Changing a nanobody against a HicA family toxin, side chain by side chain

The target is a viral HicA family toxin from a type II toxin-antitoxin system, or possibly one domain of it: MKTDKAIEKMRRNKRNWTIPKLKVIAARCGISCVSNGSTHHVFRLEGVVEHLSIPFNGKDIHPDYITKFLRLIDKATGEK

The starting binder is a nanobody of 112 residues: EVQLVESGGGLVQAGGSLRLSCVASGITISNRRLAWYRQPPGNERDWVATIFRSSIFYADSVKGRFTVSRDNAKNTLYLQMNSLEPEDTATYYCWDFRKQIWGQGTLVTVSS

In silico complex, binder last:
Amino acid sequence: MKTDKAIEKMRRNKRNWTIPKLKVIAARCGISCVSNGSTHHVFRLEGVVEHLSIPFNGKDIHPDYITKFLRLIDKATGEK
Amino acid sequence: EVQLVESGGGLVQAGGSLRLSCVASGITISNRRLAWYRQPPGNERDWVATIFRSSIFYADSVKGRFTVSRDNAKNTLYLQMNSLEPEDTATYYCWDFRKQIWGQGTLVTVSS
Repeated sequence: MKTDKAIEKMRRNKRNWTIPKLKVIAARCGISCVSNGSTHHVFRLEGVVEHLSIPFNGKDIHPDYITKFLRLIDKATGEK
Repeated sequence: EVQLVESGGGLVQAGGSLRLSCVASGITISNRRLAWYRQPPGNERDWVATIFRSSIFYADSVKGRFTVSRDNAKNTLYLQMNSLEPEDTATYYCWDFRKQIWGQGTLVTVSS
């Protein structure tokens, strides 16, 4: 089951993703993102204790964070 | 069986307003994650807005002009579109994340 071309692309290749792209994908899936100025971007799904904090570095996001981001997406879209 | 049926589209002049409806059957929409998408002529489907529980998210291109709401008694999701521009011309769809289904769409044409 897929809902978004960008999500499917991300599952295939976890490199070359940026915070602005993640923010757009998160919003489409109903995941909030709060940025505390210059250091961290916190992705949170309402009703889920688990959240994902990604440090801002001005470069591509490490693939480990992309893996965690996809897990949060799966929770948001009803993937059990 | 789950169905989503969009309606309320039509021809409107720039600066005008329309309210789209998405009537759901087979599911209860309260607190449910639903979205509005649109497909401009000859282009891919673009995200417009998502609602989940109390949270509502909008694409930058529609913020301040479009408002999502739901009426649980009528099992209906709404998209209120104000200050319409020709670039808003598209077929509008509602989307249910859990069942991963679209409605049939409703066409909005904004003329200059």

The site takes in the target's A27 to S32, where a helix runs through a loop into a strand, along with a loop at L45 and E46 and a helix end at A76 and T77. The nanobody starts with W47, T50 and F57 on the first patch, CDR2 residues 52 to 55 on the second, and R33 and F97 reaching the third. Numbering is sequential along each chain, not by an antibody scheme.

All structures and binding outcomes here are predicted, not measured. Each mutant is made from the best design so far, called the baseline, and compared with it.

Is F57L something I'd regret ordering? Prediction: probably, as binding gets far worse. In CDR2, the binder's F57 lies against target A27, G30, I31 and S32. With leucine, no reliable bound arrangement emerges, which suggests that the starting design leans on the ring's broad surface.

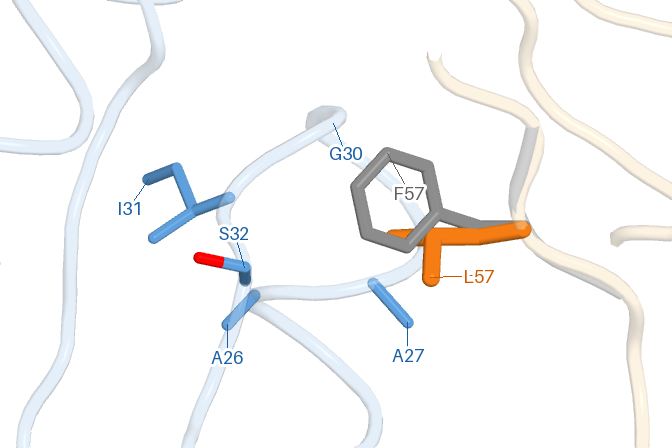
F57L overlaid on the earlier design's pose, with the old side chain gray, the new one orange and target A27, G30, I31 and S32 blue. Each close-up shows one of several predicted models, with close polar atoms joined by dashes; the text counts only contacts that most of the models share.

Does F57M strengthen or weaken the complex? Prediction: it weakens it greatly. Methionine is also hydrophobic, but again the nanobody cannot be placed with confidence. A flexible chain may be a poor substitute for a flat ring here.

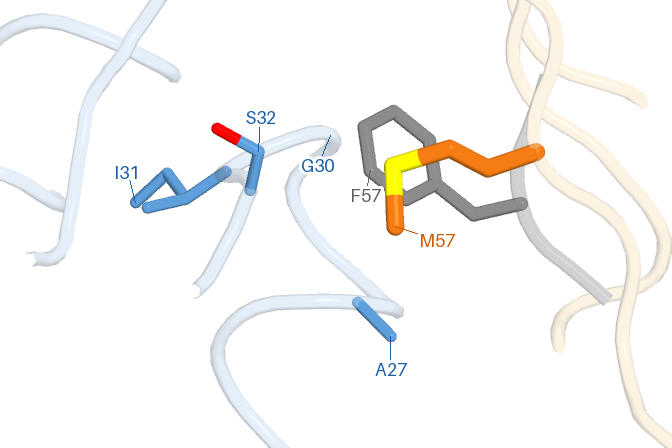
F57M beside target A27, G30, I31 and S32.

Is the interaction likely to be reinforced by R33P? Prediction: yes, likely reinforced. In CDR1, R33 hydrogen bonds to the backbone of target C29 and A76, which proline only grazes. Meanwhile, in CDR3, R98 settles against target G78 and Q100 gains a hydrogen bond to target E79, so the benefit may be indirect. R33P joins the baseline.

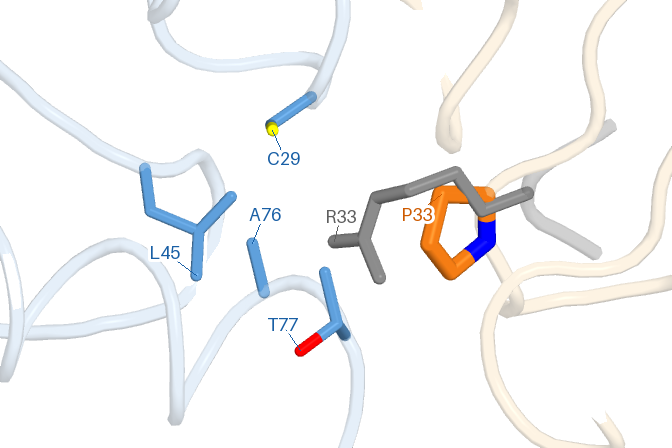
R33P beside target C29, L45, A76 and T77.

If a mutant with S55T and F57L were built, would it beat the baseline? Prediction: probably not, as they'd be about even. T55 keeps serine's hydrogen bonds to target E46, while L57 touches target A27 and G30 but loses I31 and S32. Leucine is tolerated this time, though whether because of R33P or S55T is unclear. Neither new change is kept.

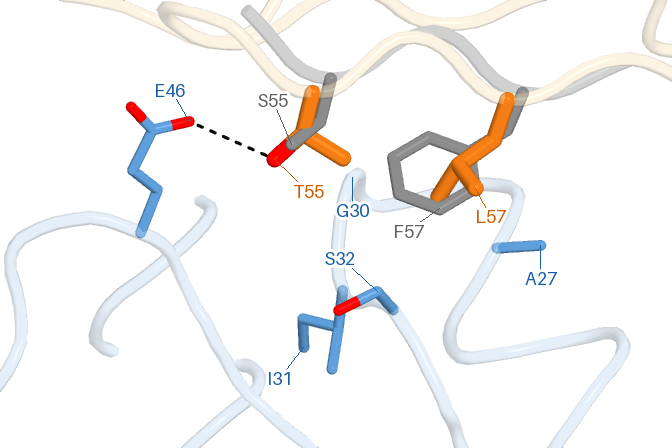
S55T and F57L with target A27, G30, I31, S32 and E46.

Say we engineer F97K into the binder: gain, loss or no real change? Prediction: a loss. F97, in CDR3, rests on target R28, C29 and T77. Lysine keeps the last two and forms a salt bridge with target D4, but the binder's S55 loses its backbone hydrogen bond to target E46. The new charge pair apparently cannot make up for the ring.

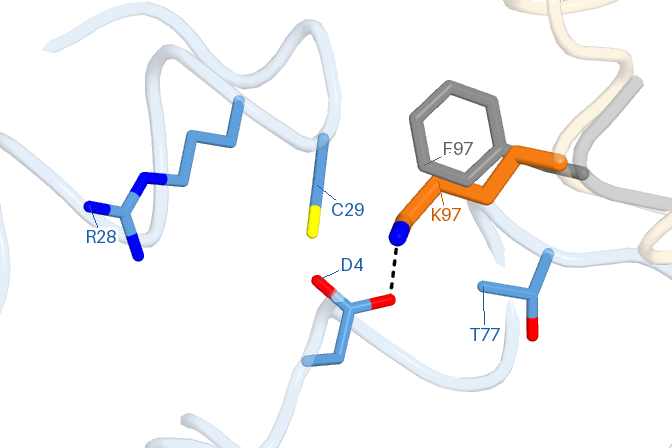
F97K among target D4, R28, C29 and T77.

Would I regret ordering Q100T? Prediction: not really, as binding is about the same. Threonine gives up glutamine's hydrogen bond to target E79 and finds no steady partner. Over at target E46, the binder gains contact through F52 and loses the S55 backbone bond. These shifts may offset each other, and the baseline keeps Q100.

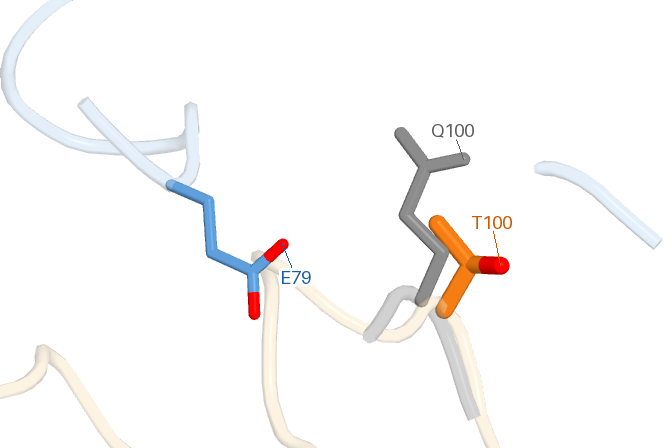
Q100T beside target E79.

Does R98S make the complex stronger or weaker? Prediction: weaker. Arginine's long side chain lies along target T77 and G78, while serine hardly reaches them. Lost surface contact is the likely cost.

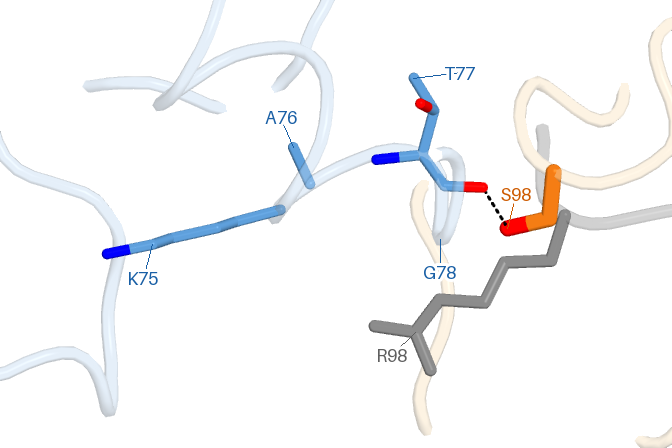
R98S beside target K75, A76, T77 and G78.

Is R98Y likely to reinforce the interaction? Prediction: yes, it likely does. Tyrosine covers the same target residues, T77 and G78, and the binder's F52 picks up contact with target E46. A rigid ring may sit on this helix end better than a flexible, charged chain. R98Y joins R33P in the baseline.

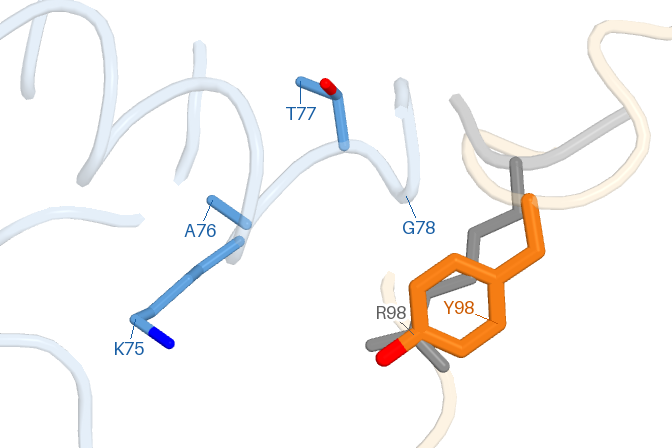
R98Y beside target K75, A76, T77 and G78.

Would an S55Y mutant outdo the baseline at binding? Prediction: probably not, as it would fall far short. The binder's small S55 hydrogen bonds to target E46, and with tyrosine there is no dependable model of the complex. Since threonine preserves those bonds, the ring's bulk is a plausible culprit.

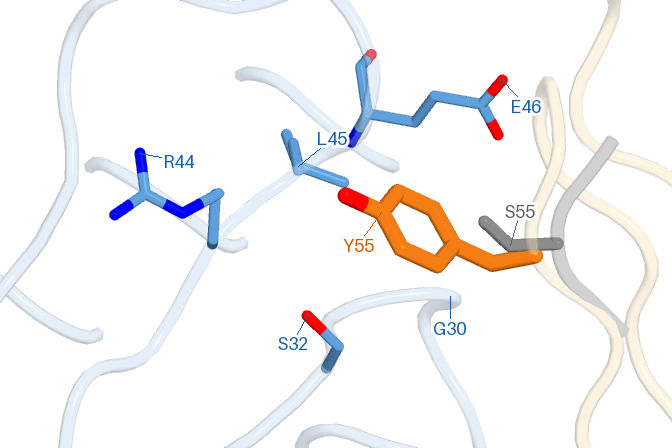
S55Y overlaid on the earlier design's pose, near target G30, S32, R44, L45 and E46.

Suppose we make I56T and Q100K together: gain, loss or no real change? Prediction: a gain. Binder position 56, in CDR2, has no steady target contact before or after. At position 100, glutamine's hydrogen bond gives way to a lysine that lies against target E79, forms a salt bridge with it and hydrogen bonds to the backbone of target T77. The contacts point to lysine, but this pair alone cannot assign credit. Both changes enter the baseline.

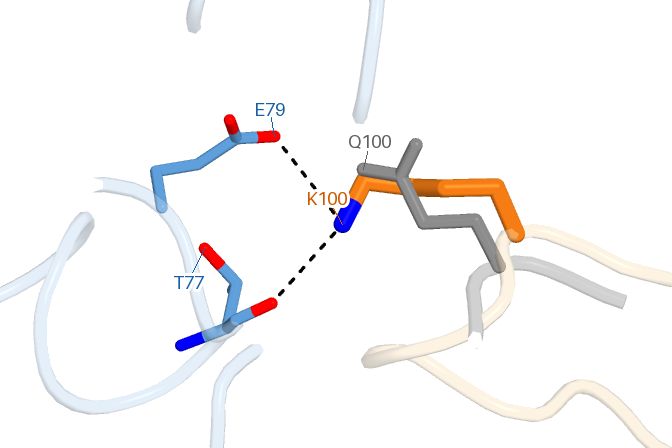
Q100K beside target T77 and E79.

Is K100T an order I'd come to regret? Prediction: probably, as binding drops sharply. Threonine loses the links to target T77 and E79 and merely brushes target K2. Closer contact between the binder's P33 and target A76 does not compensate. T56 is still present, so this supports lysine as the main source of the previous gain.

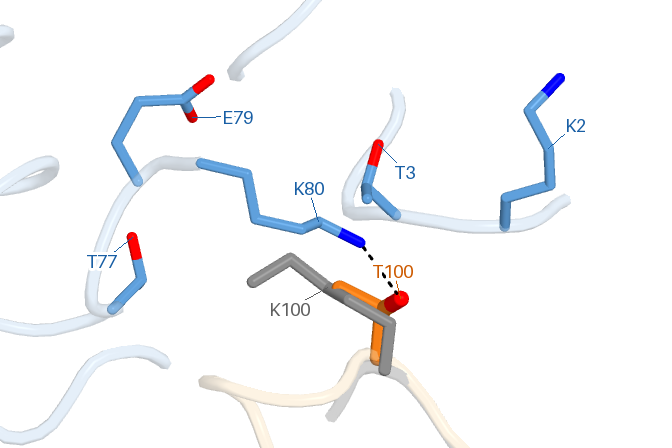
K100T among target K2, T3, T77, E79 and K80.

Does T50R strengthen or weaken the hold on the target? Prediction: it weakens it severely. T50, in CDR2, nestles against target R28 and hydrogen bonds to its backbone. The mutant has no trustworthy placement, perhaps because a long, positive side chain crowds this spot and repels the target's arginine.

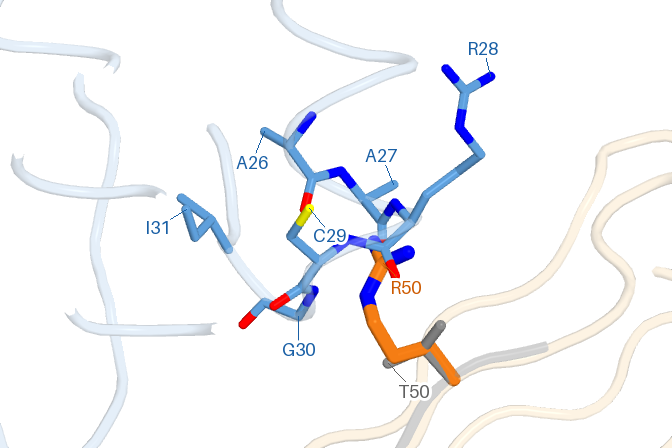
T50R overlaid on the earlier design's pose, near target A26 to I31.

Is the current baseline's interaction likely to be reinforced by F57M? Prediction: no, likely undermined. This time methionine does find a place, touching target A27, G30 and S32, but it misses target I31. The ring's fuller coverage seems to matter in this design too.

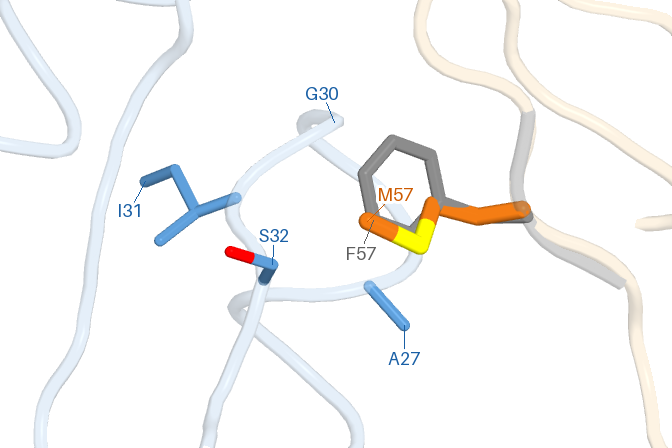
F57M with target A27, G30, I31 and S32.

Assuming Y98T were built, would it bind better than the baseline? Prediction: probably not, as it would fall short. Threonine stays against target T77 and adds a hydrogen bond to its backbone, but lets go of target G78. The binder's P33 and F97 also gain contact with target A76 and R28, respectively. Tyrosine's breadth appears to be worth more than these additions.

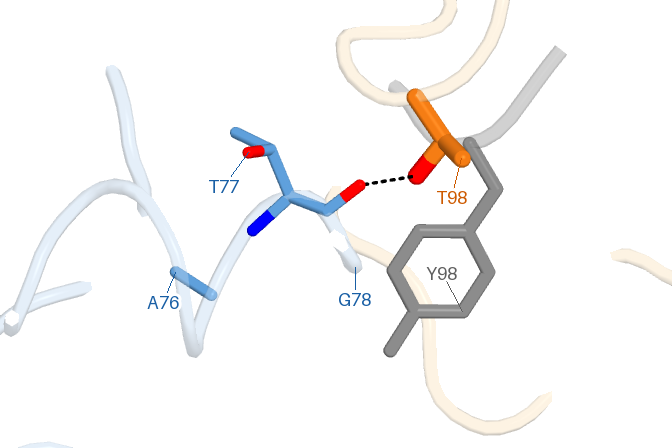
Y98T beside target A76, T77 and G78.

Say we combine T50E and F57V: gain, loss or no real change? Prediction: a large loss. The changes replace both the threonine bonded to target R28 and the ring spanning target A27 to S32, and no convincing complex results. Glutamate might seem a natural partner for arginine, but either change could be responsible.

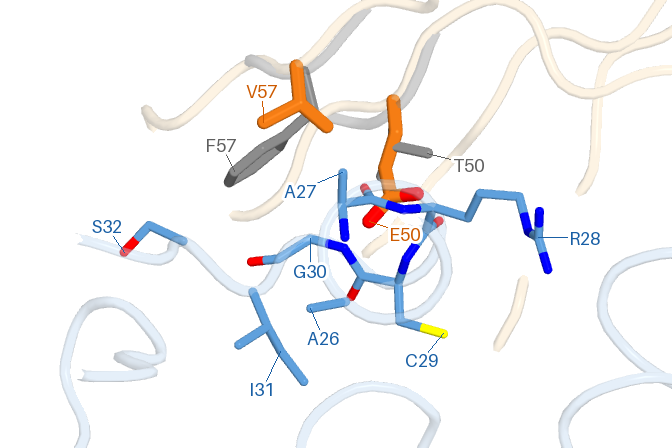
T50E and F57V overlaid on the earlier design's pose, near target A26 to S32.

Would I regret ordering S54T with Y98N? Prediction: probably, as binding gets worse. T54 keeps serine's hydrogen bonds to target E46 and adds some packing there, and the binder's P33 gains contact with target A76. Asparagine, however, only skims target T77 and G78. That echoes serine at position 98 and makes Y98N the likelier cause, though it is not tested alone.

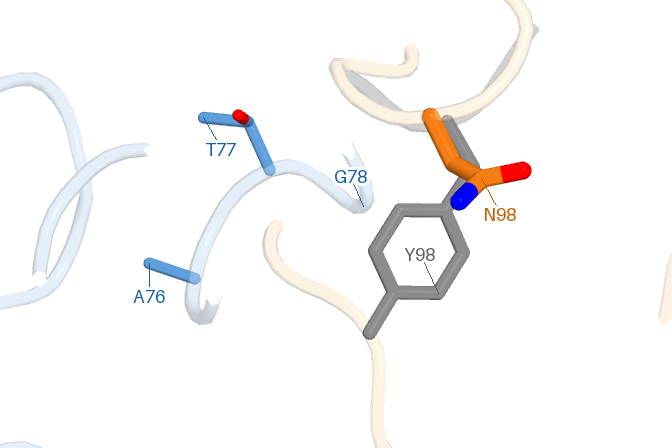
Y98N beside target A76, T77 and G78.

The best design carries R33P, I56T, R98Y and Q100K. Its interface is modelled with confidence, and it is predicted to bind far better than the starting nanobody.

Its sequence is: EVQLVESGGGLVQAGGSLRLSCVASGITISNRPLAWYRQPPGNERDWVATIFRSSTFYADSVKGRFTVSRDNAKNTLYLQMNSLEPEDTATYYCWDFYKKIWGQGTLVTVSS

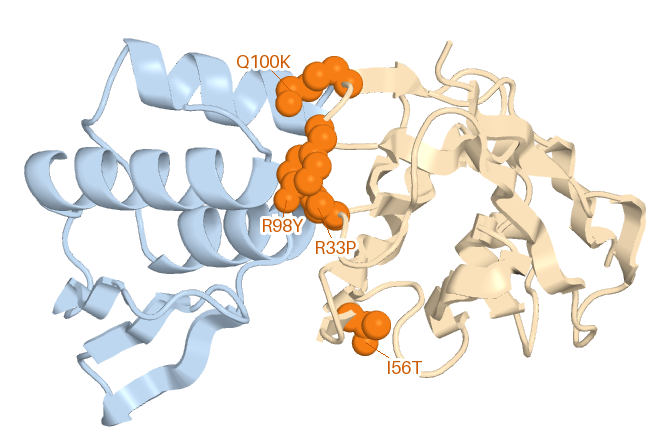
The whole final complex, with the target pale blue, the binder pale orange and side chains that differ from the start as orange spheres.

So what does this target want from a binder? Along the target's A27 to S32, the predictions favor a phenylalanine at binder position 57 and a compact, hydrogen-bonding threonine at 50. At target E46, they favor small hydroxyl side chains at binder positions 54 and 55. The binder's Y37, W47, F52 and R53 also make contact in the final model, but no mutant tests them.

Around the target's T77 to E79, the predictions favor aromatic rings at binder positions 97 and 98 and a lysine at 100 to pair with the glutamate. They also prefer proline to arginine at binder position 33, despite its light contact. They argue against tyrosine at 55, arginine at 50, lysine at 97, short side chains at 98 and threonine in place of K100. Giving up the ring at 57 is at best neutral in these models, and usually costly.